# Fitting a nanobody to the helices of a CZB domain

How does a binder cover exposed hydrocarbon without stranding the charges beside it? That was the problem posed by our target, a CZB domain-containing protein from Campylobacterales, whose largely helical site mixed leucines, isoleucines and valines with glutamates and lysines.

The target sequence: MSLAKLDHIIWKVNTYLSVIEGKEVFNFVDYHNCRLGKWYYEGDGKRGFSKVLSYKDLETPHSDVHNATKLIFDVLKSSPEDIKEIEKHLIAMEESSKKVFEVLDKILQEKDETLN

The starting nanobody: QVKLEESGGGSVQTGGSLRLTCAASGRTSSIYVVGWFRQAPGKEREFVSGIAWDGDVAGYADSVKGRFTISRDNAKNTVDLQMNSLKPEDTAIYYCAALVLNSGGKISSVANYWGQGTQVTVSS

The two are predicted to dock like this:
């Protein structure tokens, strides 16, 4: 669980660093192929948490974070001076990111309640 | 407003080490990330390393991974870049930059602030 949150934070940091540089500073990957996505679909997340009630709720906000980064990269390539469009997508990324953290916390809480 | 000032640049021989410091002042609580960037003569500016203001999460360009370490000191409002095993291709002006977000509960603006730069020269 802590590694899933760390991987998500790394993604956001790299998105913000790309905004500072004015171009991609890391290679975009879709939400299945990032470390959190692999944890969810193939790894310890699926094995340890897939039966927790809120587990399935992670997919949409996680996908939305990646989509916001993709849109930011598109703006940086085509219209890097469009600060308002970049701000719009960063706001969307942060709103979806809050949901990712809320769902991860709820998954952990529900796992703890199951073990008690 | 955020102001950034780099220090620690200089000349070293190949294999040497330098430590750069980025000192932030002003409304530093609004800083979200700080990055180090560099520009060699005749080349585009490139990303070197970055770190979250609130945590220990850091990223590195492939060309410096394993040689450079970024760190943050909240008490001093500084971000340091420890550069080891320096090579002539590391010669550049190094800039720190901060991304600032409004901290009032919702993001309403994004601003970048840049330092003046510090020269790093690595001789053969």
């Amino acid at each position: 669980m802590s590694l899933a949150k760390l991987d998500h934070i790394i993604w956001k940091v790299n998105t913000y660093l790309s905004v500072i540089e004015g171009k991609e500073v890391f290679n975009f990957v879709d939400y299945h192929n990032c470390r959190l996505g692999k944890w969810y679909y193939e790894g310890d997340g699926k094995r340890g948490f897939s039966k927790v009630l809120s587990y399935k709720d992670l997919e949409t906000p996680h996908s939305d974070v990646h989509n916001a980064t993709k849109l930011i990269f598109d703006v940086l390539k085509s219209s890097p001076e469009d600060i308002k469009e970049i701000e719009k997508h960063l706001i969307a990324m942060e709103e979806s990111s809050k949901k990712v953290f809320e769902v991860l916390d709820k998954i952990l809480q529900e796992k703890d309640e199951t073990l008690n | 407003q955020v102001k950034l000032e780099e220090s620690g640049g200089g000349s070293v021989q190949t294999g040497g080490s330098l430590r750069l410091t980025c000192a932030a002042s002003g409304r530093t609580s609004s800083i979200y990330v700080v990055g180090w960037f560099r520009q060699a003569p005749g080349k585009e500016r490139e990303f070197v390393s970055g770190i979250a203001w609130d945590g220990d999460v850091a990223g590195y360009a492939d060309s410096v991974k394993g040689r450079f370490t970024i760190s943050r000191d909240n008490a001093k409002n500084t971000v340091d870049l420890q550069m080891n095993s320096l090579k002539p291709e590391d010669t550049a002006i190094y800039y720190c930059a901060a991304l600032v977000l409004n901290s009032g509960g919702k993001i309403s603006s994004v601003a970048n602030y840049w330092g003046q730069g510090t020269q790093v020269t690595v001789s053969s």

Every structure and outcome here was computed, and none was confirmed by experiment. Numbering runs sequentially along each chain, without an antibody scheme.

At the start, binder Val33, Phe37, Phe47, Leu99 and Trp114 covered the target's Tyr16, Leu17 and Ile20 patch, while part of CDR3 reached the helix bearing target Glu87. Each variant was built on, and compared with, the best design so far, which we will call the reference.

## S109R

The S109R variant was predicted to bind more strongly than the starting design, and became the reference. In CDR3, arginine only grazed target Glu87, as serine had, and binder Tyr32 lost its hydrogen bond to target Glu94. The contacts did not explain the gain, though a positive charge near glutamate may have helped.

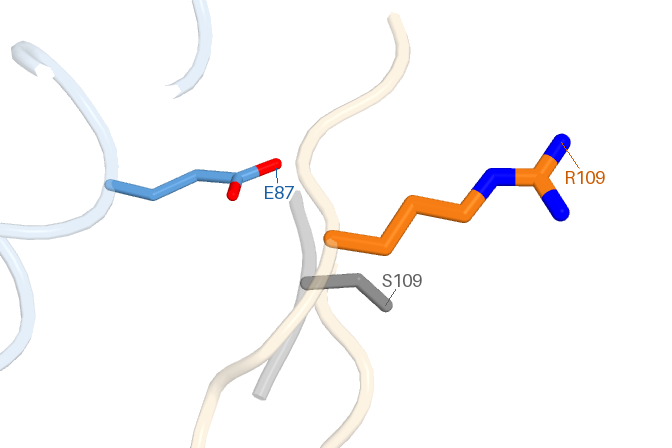
S109R beside target Glu87, with the old side chain gray, the new one orange and target residues blue. Dashes in these pictures mark polar contacts in a single prediction; some don't hold up in repeat predictions, and the text doesn't count them.

## A97L+L99V

For A97L+L99V, computed binding was far weaker than the reference's. In CDR3, Ala97 had brushed target Ile20, and Leu99 had packed against target Tyr16, Val19 and Ile20. No reliable pose emerged, so crowding at 97 and lost reach at 99 were only possibilities.

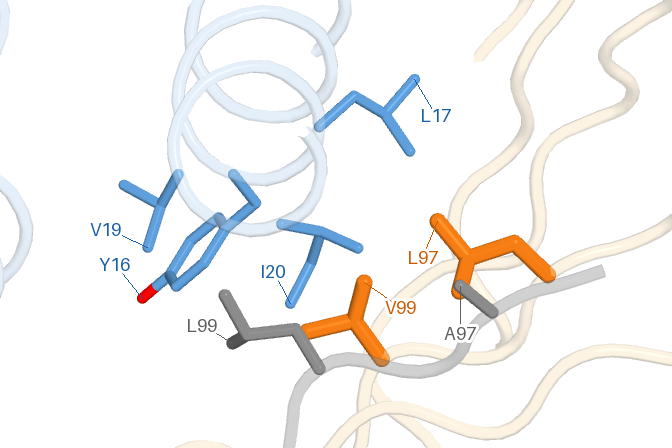
A97L+L99V with target Tyr16, Leu17, Val19 and Ile20.

## G35K+S108I

G35K+S108I gave a much looser predicted binder, with no dependable placement. Gly35 in CDR1 had lain just against target Leu17, and Ser108 in CDR3 near target Lys84 and Glu87. Pushing lysine toward a hydrophobic surface was a plausible, unisolated cause.

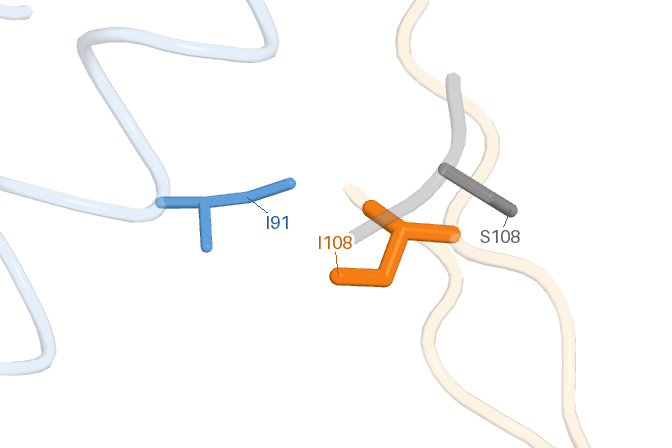
S108I overlaid on the earlier design's pose, with target Ile91.

## Y32F+A97R

The Y32F+A97R variant was expected to bind far more weakly, and its pose was uncertain. Phenylalanine retained the CDR1 ring that had rested on target Tyr16, so suspicion fell more naturally on the bulky charge introduced beside target Ile20.

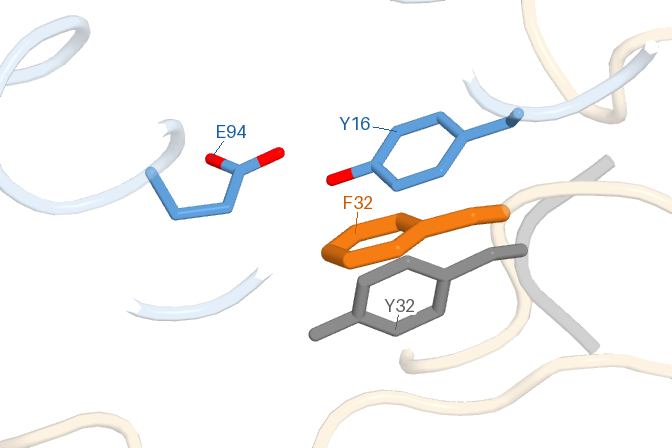
Y32F with target Tyr16 and Glu94.

## A97V

With A97V alone, modelled binding fell far below the reference's, and no convincing pose remained. Alanine had scarcely touched target Ile20, yet even valine was not tolerated. Together with the leucine and arginine variants, this suggested that binder position 97 had little spare room.

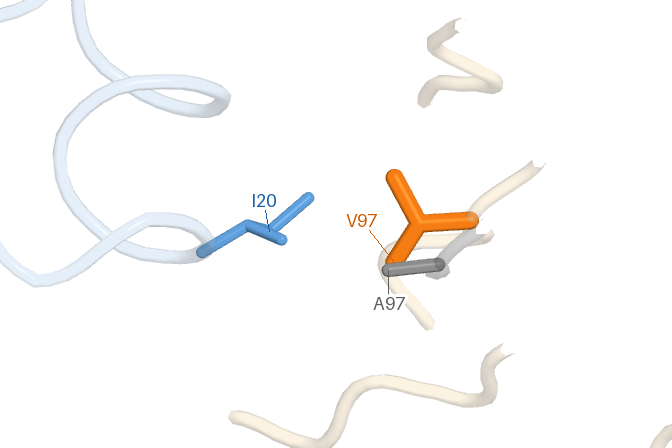
A97V beside target Ile20.

## I51W+I107Y

I51W+I107Y made a far looser binder in the prediction, without a settled pose. Ile51 in CDR2 had made no steady target contact, whereas Ile107 in CDR3 had packed against target Leu90 and Ile91. Large rings could have disturbed either the nanobody's core or that contact.

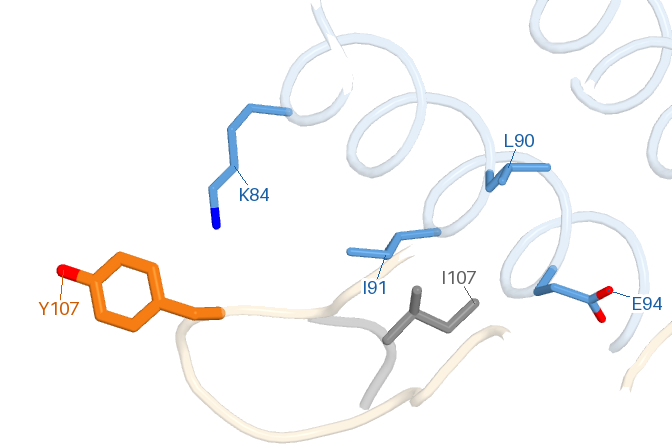
I107Y overlaid on the earlier design's pose, with target Lys84, Leu90, Ile91 and Glu94.

## S108R+N112I

The S108R+N112I variant showed stronger predicted binding, and both CDR3 edits were carried forward. Asn112 had rested on target Ile20; isoleucine covered target Val19 as well, replacing a polar amide with hydrocarbon that plausibly suited this patch. Arg108 merely skimmed target Glu87, and the edits' contributions could not be separated.

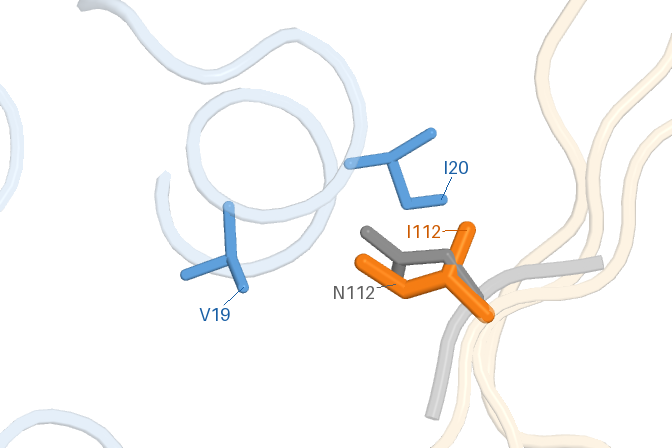
N112I against target Val19 and Ile20.

## L99G+I112L

Binding computed for L99G+I112L was much weaker than the new reference's, with no trustworthy pose. Both binder positions had covered target Val19 and Ile20, and Leu99 also met target Tyr16. Glycine presumably left a hole, while leucine changed the neighboring shape.

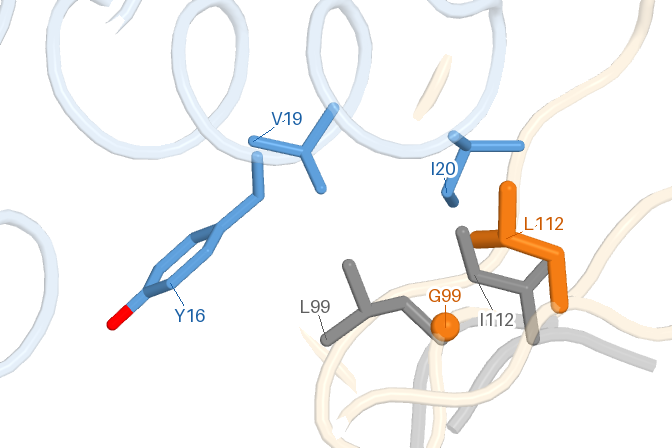
L99G+I112L with target Tyr16, Val19 and Ile20.

## Y32L+L99I

Y32L+L99I yielded a far looser predicted binder that could not be placed reliably. Both original side chains had leaned on target Tyr16. The replacements were hydrophobic too, which hinted that shape mattered here as well as greasiness.

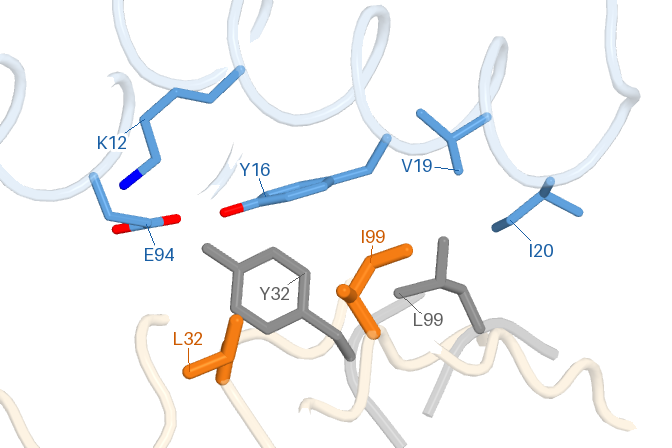
Y32L+L99I with target Lys12, Tyr16, Val19, Ile20 and Glu94.

## L99V+I112D

The L99V+I112D variant was predicted to bind much more weakly, and lacked a credible pose. It shortened one side chain that had covered target Val19 and Ile20 and made the other a carboxylate, which is costly to remove from water. Either could have undermined the packing.

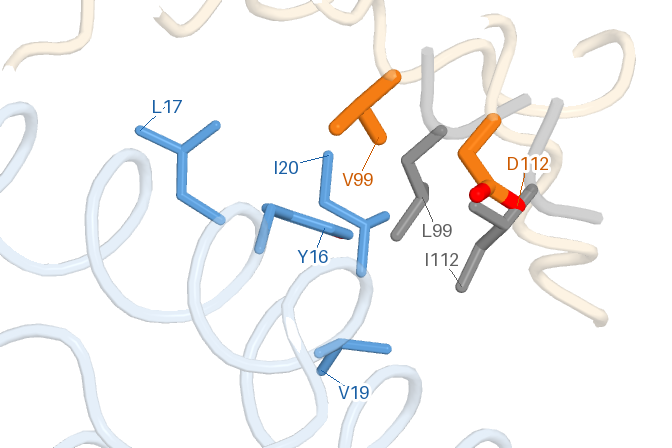
L99V+I112D with target Tyr16, Leu17, Val19 and Ile20.

## V57I+V110I

For V57I+V110I, modelled binding was on par with the reference's, and neither edit was kept. In CDR2, Ile57 added target Leu6 to valine's contacts with target Ile9, Ile10 and Val13. In CDR3, Ile110 kept the backbone hydrogen bond to target Glu87 and also reached target Ile83 and Leu90. Broader contact thus brought no evident gain.

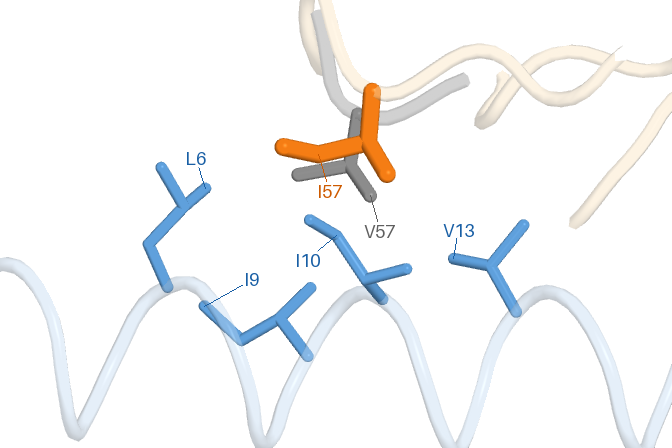
V57I among target Leu6, Ile9, Ile10 and Val13.

## G35R

G35R by itself produced a much looser computed binder, with no secure pose. Glycine had sat lightly against target Leu17. As with the earlier lysine, a long charged side chain probably found neither space nor a suitable partner there.

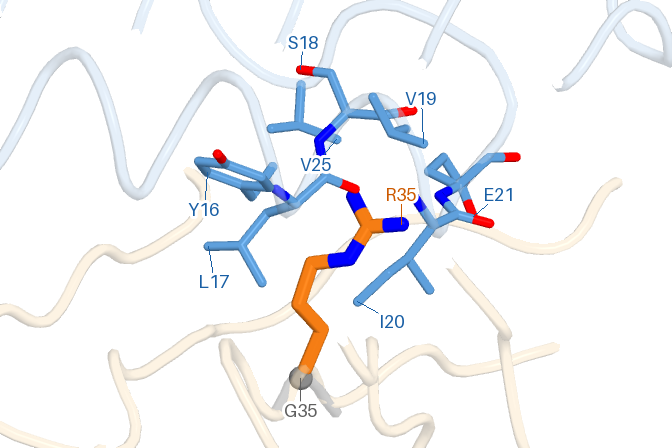
G35R overlaid on the earlier design's pose, with target residues including Tyr16, Leu17, Ile20 and Glu21.

## V33Y+L101Y

The V33Y+L101Y variant was expected to show far weaker binding, and its placement was unresolved. Val33 in CDR1 had packed against target Tyr16 and Leu17, while Leu101 in CDR3 only brushed that tyrosine. The added rings may have overcrowded the area.

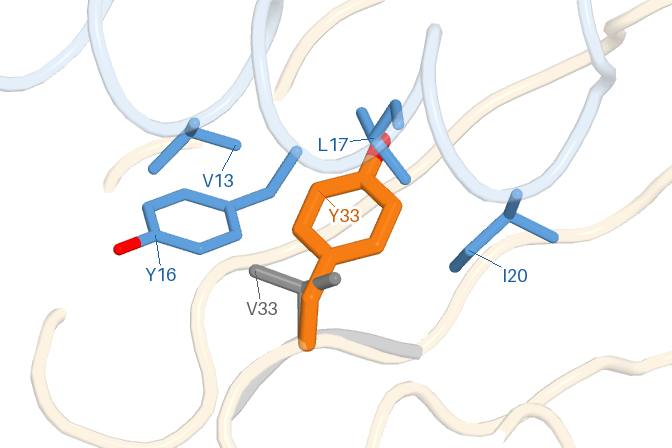
V33Y overlaid on the earlier design's pose, with target Val13, Tyr16, Leu17 and Ile20.

## V33N+R108K

Predicted binding for V33N+R108K was far below the reference's, again without a reliable pose. Lysine preserved the charge near target Glu87, whereas asparagine put a polar group where valine had met target Tyr16 and Leu17. That made binder position 33 the likelier cause, though unproven.

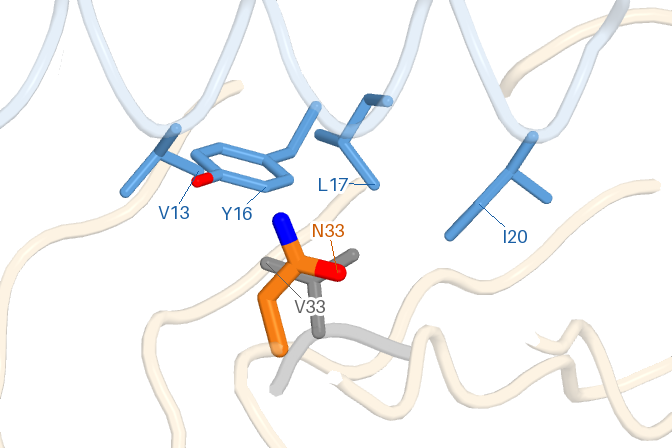
V33N with target Val13, Tyr16, Leu17 and Ile20.

## Y32H+G50S

Y32H+G50S gave a far looser predicted binder, although it retained a pose. Histidine still met target Tyr16, and Ser50 in CDR2 pressed on target Leu17, which glycine had only grazed. Binder Val33 lost target Leu17, Phe47 lost target Val25, and Val57 traded target Ile10 for Leu6. CDR3 gained contacts with target Leu90 and Glu94, but these apparently did not compensate for the shifted packing.

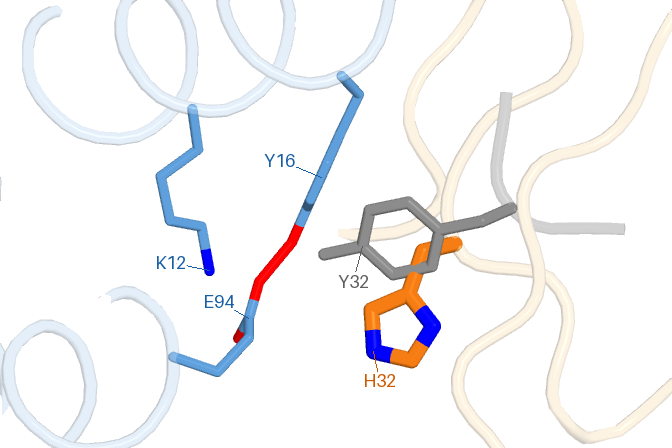
Y32H with target Lys12, Tyr16 and Glu94.

## G59L+L99F

The G59L+L99F variant bound much more weakly in the model, with no dependable pose. Gly59 in CDR2 had just reached target Asn14, and Leu99 had fitted against target Tyr16, Val19 and Ile20. Either enlargement might have held the surfaces apart.

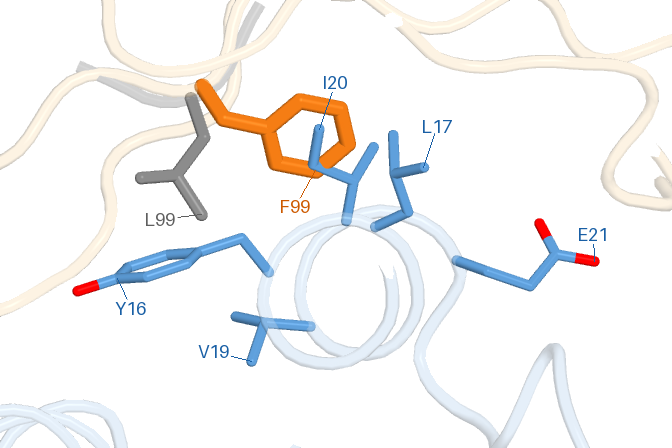
L99F overlaid on the earlier design's pose, with target Tyr16, Leu17, Val19, Ile20 and Glu21.

## Y32K+V110L

For Y32K+V110L, computed binding was stronger, and this became the reference. Lys32 still packed against target Tyr16, so a ring was not essential. Leu110 kept valine's backbone hydrogen bond to target Glu87 and extended onto target Ile83, Ile86 and Leu90.

The loop's other contacts shifted: binder Arg109 gained a backbone hydrogen bond to target Glu87, Leu101 met target Leu90, and Ile107 left target Leu90 and Ile91. Leucine may have fitted better than the earlier isoleucine, which missed target Ile86, but neither edit was tested alone.

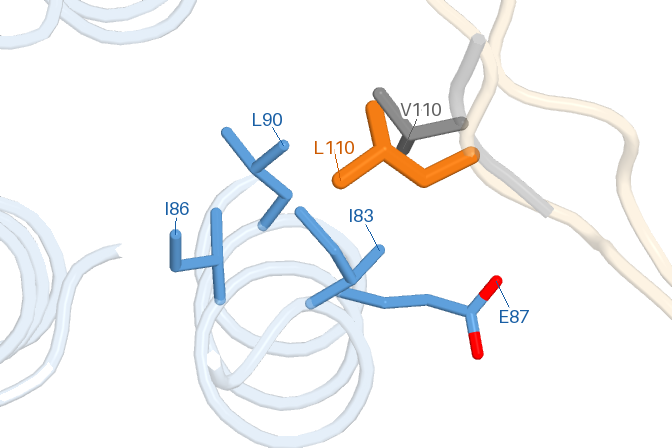
V110L against target Ile83, Ile86, Glu87 and Leu90.

## N102R+A111Y

N102R+A111Y made a tighter predicted binder, and both edits were retained. Neither CDR3 position contacted the target steadily before or after, so the contacts offered no explanation. An effect on loop shape was conceivable.

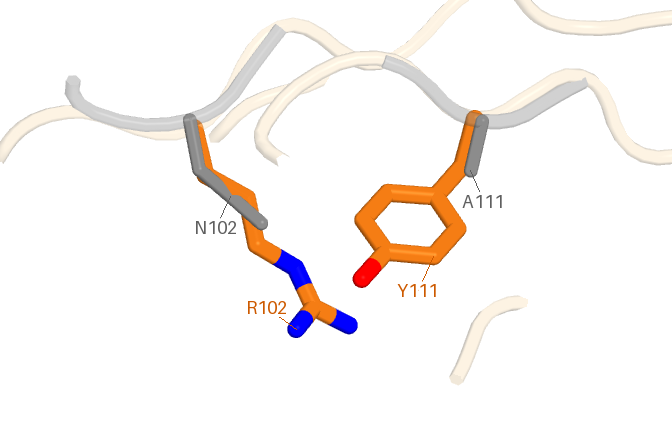
N102R+A111Y, with no target residue close enough to be drawn.

## What the predictions favored

The best design carried Y32K+N102R+S108R+S109R+V110L+A111Y+N112I. Its predicted binding was far stronger than the starting design's, with moderate confidence in the interface.

Its sequence: QVKLEESGGGSVQTGGSLRLTCAASGRTSSIKVVGWFRQAPGKEREFVSGIAWDGDVAGYADSVKGRFTISRDNAKNTVDLQMNSLKPEDTAIYYCAALVLRSGGKIRRLYIYWGQGTQVTVSS

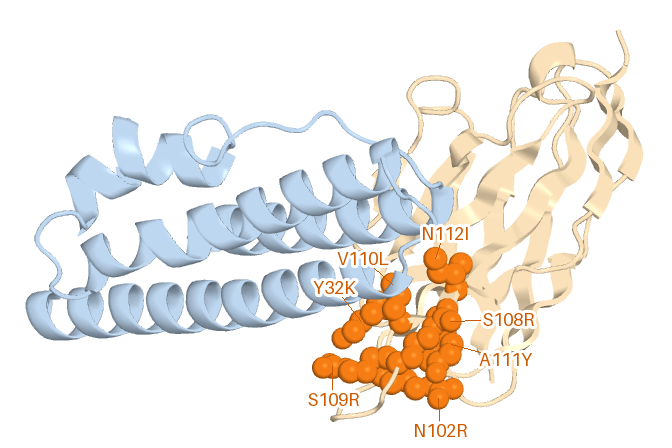
The final complex, with the target pale blue, the binder pale orange and side chains that differ from the start as orange spheres.

The predictions favored closely fitted hydrocarbon over target Tyr16, Leu17, Val19 and Ile20, supplied by binder Val33, Leu99 and Ile112 and flanked by framework Phe37, Phe47 and Trp114. Binder Val57 covered target Ile9, Ile10 and Val13, and Arg45 formed a salt bridge with target Glu21.

On the other helix, they favored binder Leu110 against target Ile83, Ile86 and Leu90, with backbone hydrogen bonds from binder positions 109 and 110 to target Glu87. Arginine was favored at 109 and accommodated at 108.

The clearest things to avoid were enlarging binder Ala97 and putting a long charged side chain at Gly35. Replacing binder Val33 or Leu99, or making 112 acidic, also fared badly, though only in paired edits. Overall, the models favored keeping the central fit intact and extending hydrophobic coverage from CDR3.